User: The target is a phosphoesterase: MYSVGVPLPPAIRALVRDFRPLLTGFERVRETRETTLVAKRLDADDRREYLRAARDAKAALRGAPAFEARVSETGVFEEPARGPGPLVYLAVESPGLERVHRRLVAELGGVDGLEGDDYVPHVTLARDGSSRARERVRSHDFDPVTWTVEELELYDARHGERIETVSLPA

The starting design is a 73-residue minibinder: QDIRDLLRIVRRLIRIFSDMIELLAAERRRAEARGDERGAERARSAIARYDAILRFLRRLRFRLISRSGINQS

Predicted complex (target, then binder):
């Protein structure tokens, strides 16, 4: 389970922590350290396949500029493409991230329903919550966070580990 | 109209305008390289207009995703 991800800045990690008390009533809550923003899933079952996919991903990212990302709203996927729903998330608005995603799909292929035109950049907070719990999350006001993404990371989701980073020029 | 059909159309429009901006950025760079300042300015102006359209389309996409989630059986 490998991916290209967007490192979350301290302000986003703080925001995730601020939501934590509101996630009572969800069956699956993402731990703060496991919280991710996926730019592209890598289809690799072992290390040899990963190294090839990572090399191709890095080639696709050559010359891609740094870009902005913004979180200002929460959202809900009632029937997410993967895993149990409903899923509550921080909605990410980033045209640059969407461009990076399209570059990676062009090189590596995309997963129907999850990637390409179906891609919805987001930070998952929790899954499988009651209607009351979901409404509590939806109605919570917070100050928007905007940041510049100056690097991407290659990430091992099974072990929750960053493998390496890819710098994005200004 | 089915919300899913409308969402598919909006996603397609986002792709089209995003691709047009990339082409215009390449044209802007070529105009700059040859010293064609009017050509570069025309490209910059078109990019700005298409960026405004994309902001609207992305907000619409978010509303449609939220509405389809509310209406699921």
């Amino acid at each position: 389970m490998y991916s290209v991800g967007v490192p979350l800045p301290p302000a986003i990690r703080a925001l995730v922590r601020d939501f934590r008390p509101l996630l009572t009533g969800f069956e699956r809550v993402r731990e703060t350290r496991e919280t991710t923003l996926v730019a592209k899933r890598l289809d690799a079952d072992d290390r040899r396949e990963y190294l090839r996919a990572a090399r191709d991903a890095k080639a696709a990212l050559r010359g891609a500029p740094a870009f902005e990302a913004r979180v200002s709203e929460t959202g809900v996927f009632e029937e997410p493409a993967r895993g149990p729903g409903p899923l509550v998330y921080l909605a990410v608005e980033s045209p640059g991230l969407e461009r990076v995603h399209r570059r990676l799909v062009a090189e590596l292929g995309g997963v129907d329903g999850l990637e390409g035109d179906d891609y919805v950049p987001h930070v998952t907070l929790a899954r499988d919550g009651s209607s009351r719990a979901r409404e509590r999350v939806r109605s919570h006001d917070f100050d928007p966070v905007t940041w510049t993404v100056e690097e991407l990371e290659l990430y091992d989701a099974r072990h929750g580990e960053r493998i390496e980073t890819v710098s994005l020029p200004a | 109209q089915d919300i899913r059909d409308l969402l598919r159309i909006v996603r397609r429009l986002i792709r089209i305008f995003s691709d047009m901006i990339e082409l215009l950025a390449a044209e802007r760079r070529r105009a700059e390289a040859r010293g064609d300042e009017r050509g570069a300015e025309r490209a910059r102006s078109a990019i700005a207009r298409y960026d405004a359209i994309l902001r609207f389309l992305r907000r619409l996409r978010f509303r449609l995703i939220s509405r389809s989630g509310i209406n699921q059986s």

How does it sit on the target?

Reply: The structures and binding outcomes here are all predictions, with no measurements behind them. On the binder's first helix, Arg11 and Arg15 form salt bridges with target Asp118 and Asp117, respectively. On the second, Arg58 and Arg61 pair with target Glu98, Phe62 rests against target Glu73 and Ala91, and Ile65 against target Phe77 and Val120.

User: What happens with asparagine in place of Arg15 and arginine in place of Gly69?

Reply: Binder Arg15 pairs with target Asp117, while Gly69, in the binder's tail loop, grazes target Glu78. Computed binding goes down, and the variant cannot be placed reliably. Losing the salt bridge or the flexible glycine could be responsible. The parent sequence, meaning the best design so far, stays unchanged.

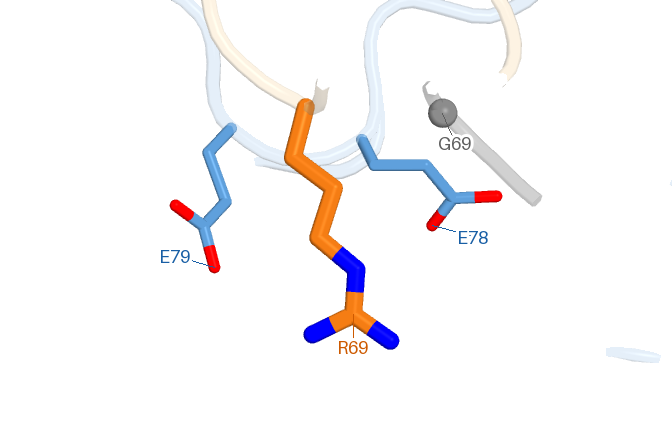
Arginine (orange) in place of Gly69 (gray), with target Glu78 and Glu79 in blue. Dashes in these pictures mark polar contacts in a single prediction; the text counts only contacts that most of the models share.

User: And aspartate in place of Gly69, with histidine in place of Ile70?

Reply: Binder Gly69 brushes target Glu78, and its loop neighbor Ile70 has no lasting contact. This variant is predicted to bind more weakly and is dropped. Its position is uncertain, and neither edit can be blamed separately.

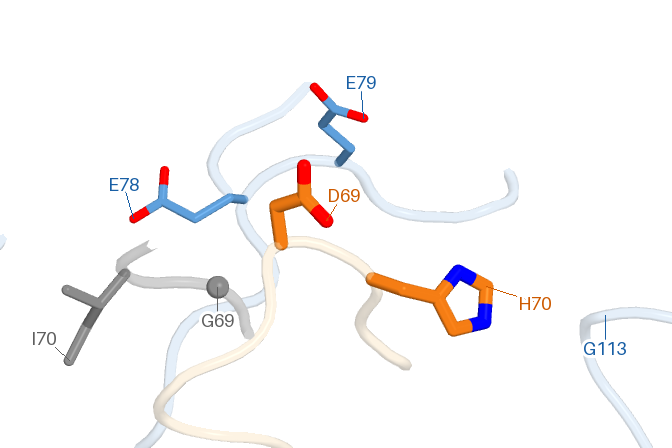
Aspartate in place of Gly69 and histidine in place of Ile70, overlaid on the parent's pose, with target Glu78, Glu79 and Gly113.

User: What about proline in place of Ile70 and histidine in place of Gln72?

Reply: Neither loop residue steadily touches the target. The pair is predicted to be deleterious and is not kept. No dependable pose emerges to explain this, though proline may restrict the tail's shape.

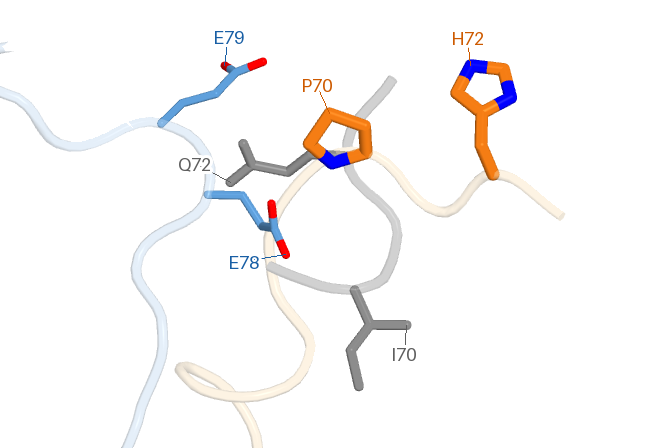
Proline in place of Ile70 and histidine in place of Gln72, overlaid on the parent's pose, with target Glu78 and Glu79.

User: What does alanine in place of Leu54 do?

Reply: Leu54, on the binder's second helix, has no regular target partner. The variant is predicted to bind more tightly and becomes the parent sequence. Alanine makes no steady contact either, but binder Glu22 gains a salt bridge to target Arg99, and binder Arg58 no longer lies near the like-charged target Arg102. The smaller side chain may let the helices settle differently.

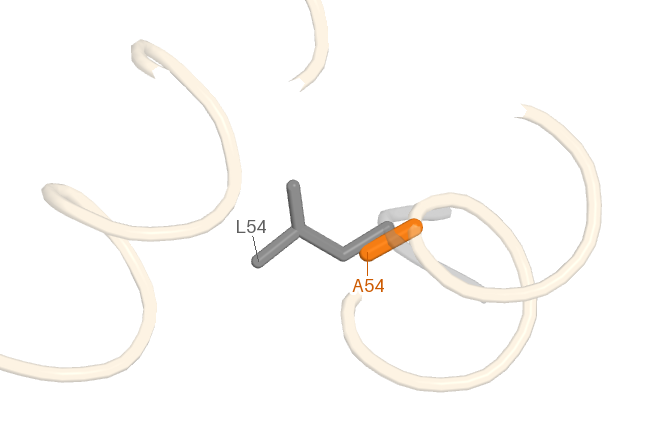
Alanine in place of Leu54, with no target residue near enough to draw.

User: How about asparagine in place of Phe62 and alanine in place of Ile65?

Reply: On the second helix, Phe62 now covers target Glu73, Thr74, Gly75 and Ala91, while Ile65 meets target Phe77 and Val120. Computed binding goes down sharply, so both originals stay. There is no trustworthy pose, but shrinking two hydrophobic side chains probably removes much of the buried surface.

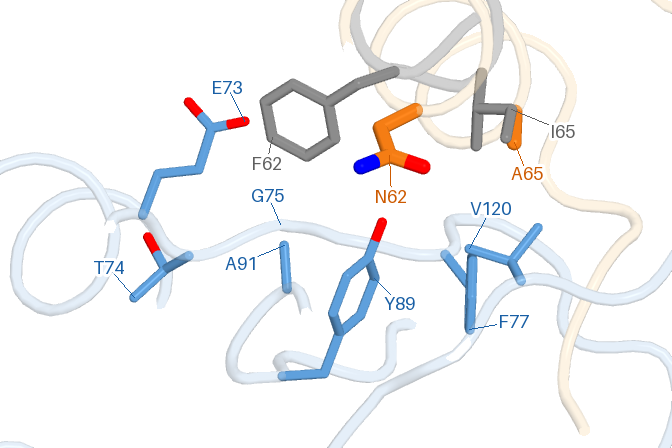
Asparagine in place of Phe62 and alanine in place of Ile65, with target residues including Glu73, Phe77, Ala91 and Val120.

User: And tyrosine in place of Asn71?

Reply: In this parent sequence, loop residue Asn71 lies against target Glu79. The edit is predicted to be deleterious and is discarded. The binder's placement is unclear; perhaps the ring is too bulky here.

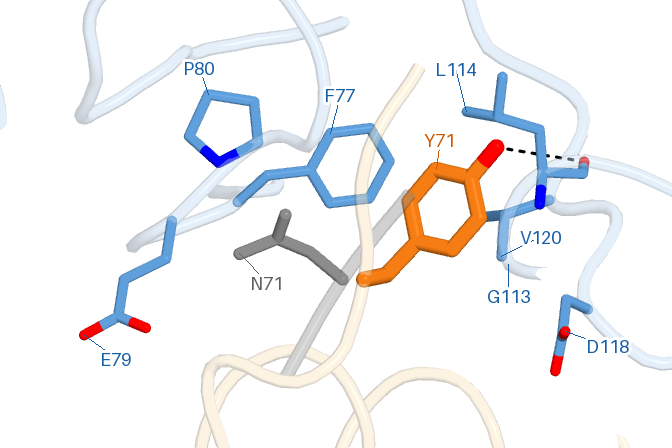
Tyrosine in place of Asn71, with target residues including Phe77, Glu79 and Pro80.

User: What comes of glutamate in place of Asp51 and serine in place of Gln72?

Reply: Asp51, on the second helix, has no stable target contact. The tail's Gln72 now touches target Leu114, Tyr119 and Val120 and hydrogen-bonds to the backbone of target Asp118. Computed binding goes up, and both edits carry forward. Binder Glu51 stays out of contact, Ser72 only skims target Glu78, and binder Arg11 regains packing against target Asp117. These contacts do not readily explain the gain.

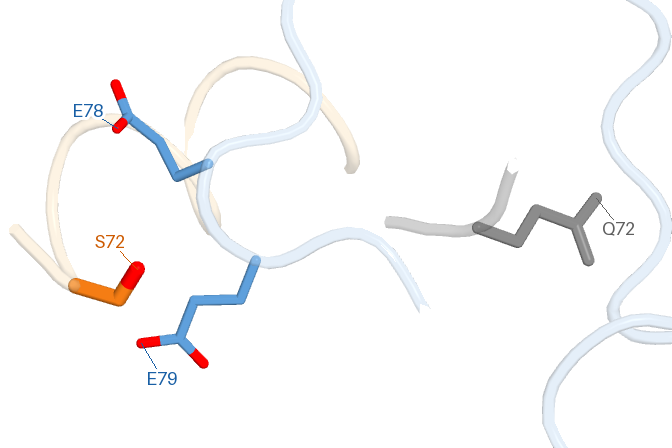
Serine in place of Gln72, with the earlier binder overlaid on the new pose beside target Glu78 and Glu79.

User: What about asparagine in place of Ser73?

Reply: Ser73 ends the binder and holds no steady contact. This step is predicted to be neutral, so serine stays. The new residue's backbone hydrogen-bonds to target His122, but binder Arg11 loses packing against target Asp117 and Asp118, so gains and losses may cancel.

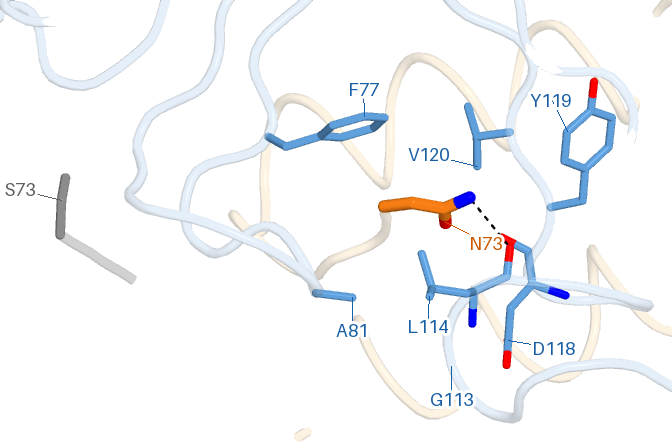
Asparagine in place of Ser73, with the earlier binder overlaid on the new pose near target Phe77, Asp118 and Val120.

User: And glutamate in place of Gly69?

Reply: The loop glycine still only grazes target Glu78. The variant is predicted to bind far more weakly, has no reliable pose, and is dropped. Repulsion from target Glu78 and Glu79 may contribute, but the arginine-containing variant also lost ground. A need for glycine's small size or backbone freedom would fit all the replacements.

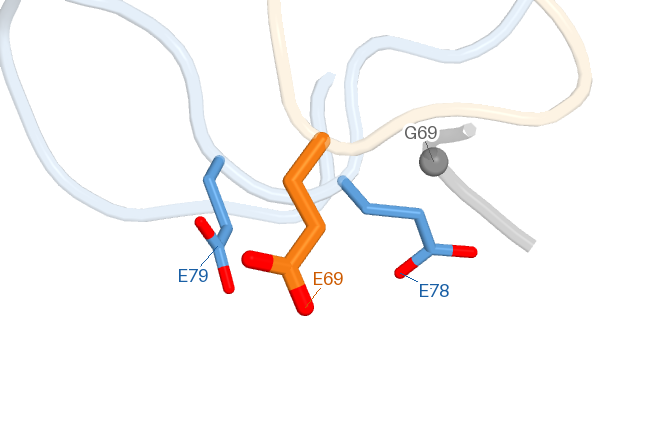
Glutamate in place of Gly69, overlaid on the parent's pose, with target Glu78 and Glu79.

User: What happens with isoleucine in place of Arg58 and asparagine in place of Ser73?

Reply: Arg58, on the second helix, touches target Pro95 and pairs with target Glu98, while binder Ser73 has no partner. The step is predicted to be beneficial and gives the new parent sequence. The pose shifts: Ile58 nestles against target Glu93, Pro95 and Glu98, binder Ala54 reaches that proline, and Asn73 makes only glancing contacts. Since asparagine alone was neutral, isoleucine probably drives the gain, its nonpolar side chain suiting the proline ring.

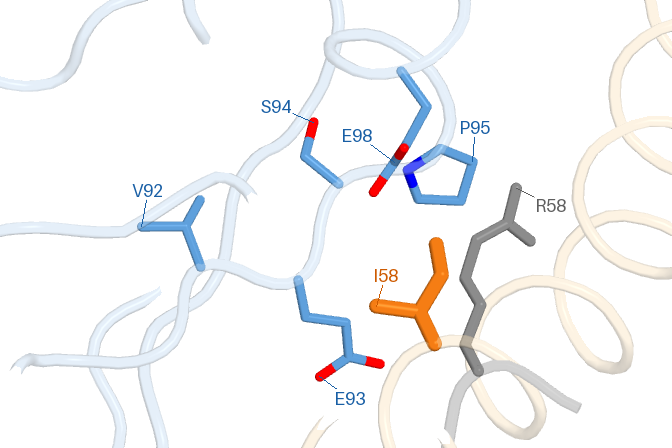
Isoleucine in place of Arg58, with target residues including Glu93, Pro95 and Glu98.

User: How does valine in place of Ser18 fare?

Reply: Ser18, on the first helix, lightly touches target Arg99 and Arg102. The design is predicted to bind more tightly, and valine is kept. It fits against target Pro95, Glu98 and Arg99, probably extending the nonpolar patch beside binder Ile58.

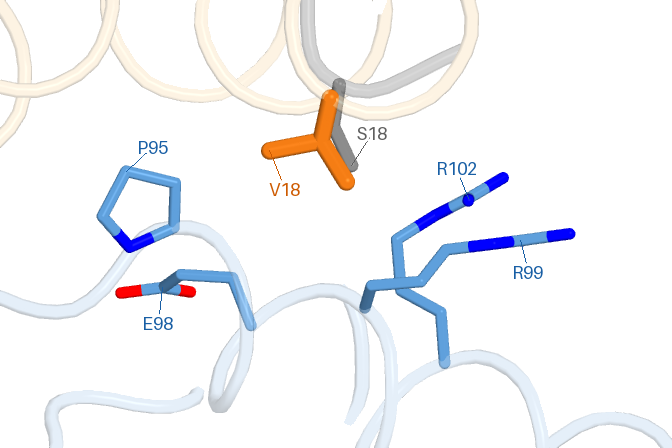
Valine in place of Ser18, with target Pro95, Glu98, Arg99 and Arg102.

User: And glutamine in place of Ala26?

Reply: Ala26, on the first helix, lacks a steady target contact. Computed binding is about unchanged, and alanine stays. Glutamine finds no partner either, which suggests this position lies outside the interface.

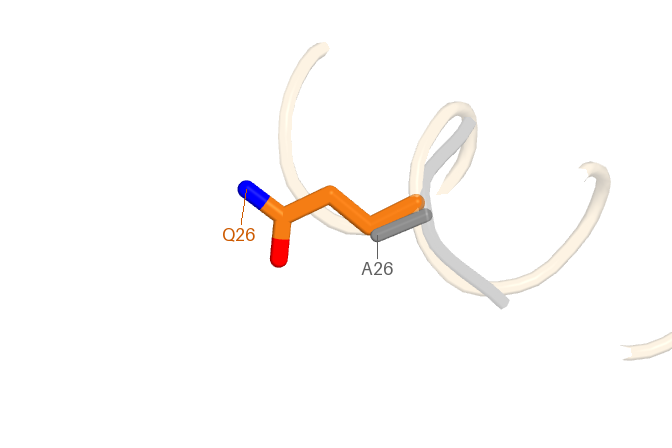
Glutamine in place of Ala26, with no target residue near enough to draw.

User: What about lysine in place of Arg15, glutamate in place of Asp19 and tyrosine in place of Ile58?

Reply: On the first helix, Arg15 pairs with target Asp117 and leans on target Arg102, which binder Asp19 brushes. Binder Ile58 covers target Glu93, Pro95 and Glu98. The combination is predicted to be strongly deleterious and is set aside. Its pose is unresolved. Tyrosine may crowd the patch, or lysine may pair less well, but the edits cannot be separated.

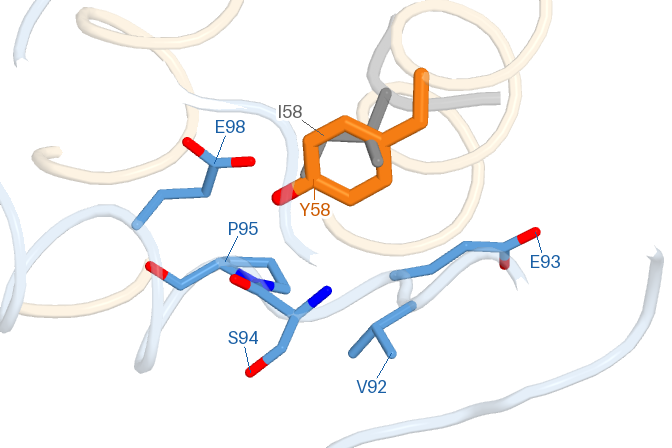
Tyrosine in place of Ile58, with target residues including Glu93, Pro95 and Glu98.

User: And alanine in place of Arg59, with lysine in place of Arg63?

Reply: These second-helix arginines form salt bridges with target Glu93 and Glu73, respectively. The step is predicted to be neutral, leaving the parent sequence as it is. Both bridges fade to faint contacts, so they probably contribute little, as is common for exposed charge pairs.

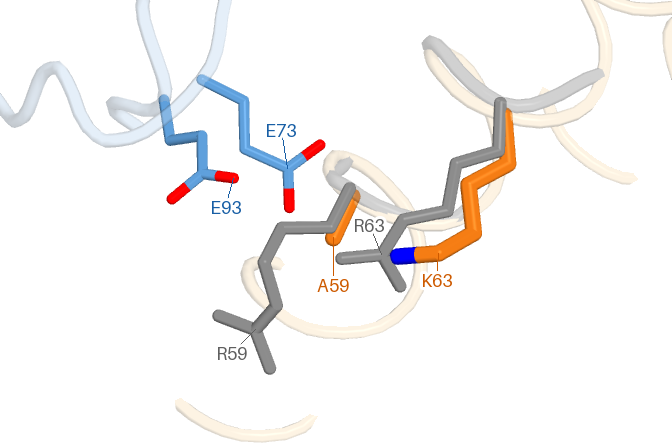
Alanine in place of Arg59 and lysine in place of Arg63, with target Glu73 and Glu93.

User: What comes of aspartate in place of Glu22, phenylalanine in place of Ala25 and aspartate in place of Arg59?

Reply: On the first helix, Glu22 pairs with target Arg99 and Arg103, while Ala25 has no steady contact. Binder Arg59 pairs with target Glu93. Computed binding goes up, and all three edits are kept. Asp22 retains the bridge to target Arg103, Phe25 lies against target Pro65 and Arg99, and Asp59 is out of contact. The added aromatic packing is a plausible cause, though no variant isolates it.

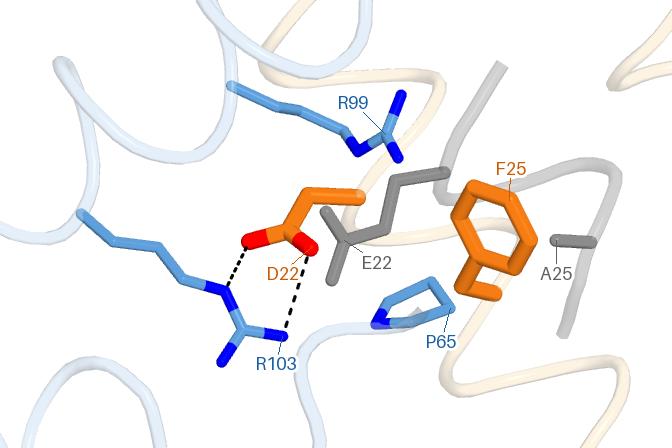
Aspartate in place of Glu22 and phenylalanine in place of Ala25, with target Pro65, Arg99 and Arg103.

User: Which design is best overall?

Reply: That step gives the best, predicted to bind far more tightly than the start, with a confidently modelled interface: QDIRDLLRIVRRLIRIFVDMIDLLFAERRRAEARGDERGAERARSAIARYEAIARFLIDLRFRLISRSGINSN

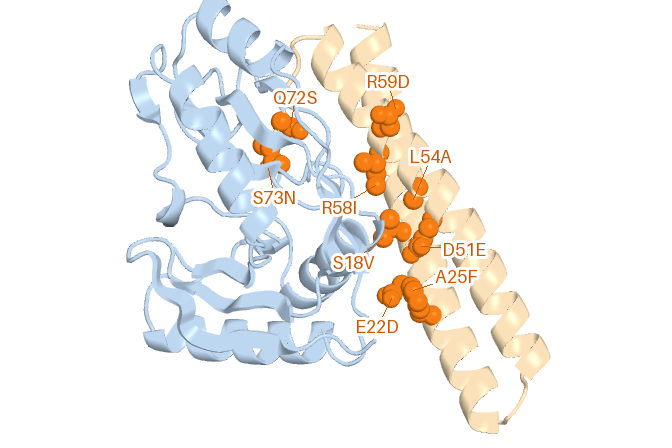
The final complex, with the target pale blue, the binder pale orange and side chains that differ from the start as orange spheres.

User: What does this target want from a binder?

Reply: The predictions favor a hydrophobic center: binder Val18 and Ile58 around target Pro95, Glu98 and Arg99, a small Ala54 alongside, and binder Phe62 and Ile65 over the target's strands. Binder Phe25 may usefully extend it toward target Pro65. Around this they favor complementary charges, with binder Arg11, Arg15 and Arg61 facing target Asp118, Asp117 and Glu98, and an acidic residue at binder position 22 facing target Arg103. Binder positions 26, 59 and 63 appear tolerant.

They disfavor replacing binder Gly69, putting tyrosine at position 71, or shrinking Phe62 and Ile65 together. Changes to binder Arg15 or Ile70, and tyrosine at position 58, also look unfavorable, though each appears only alongside other edits.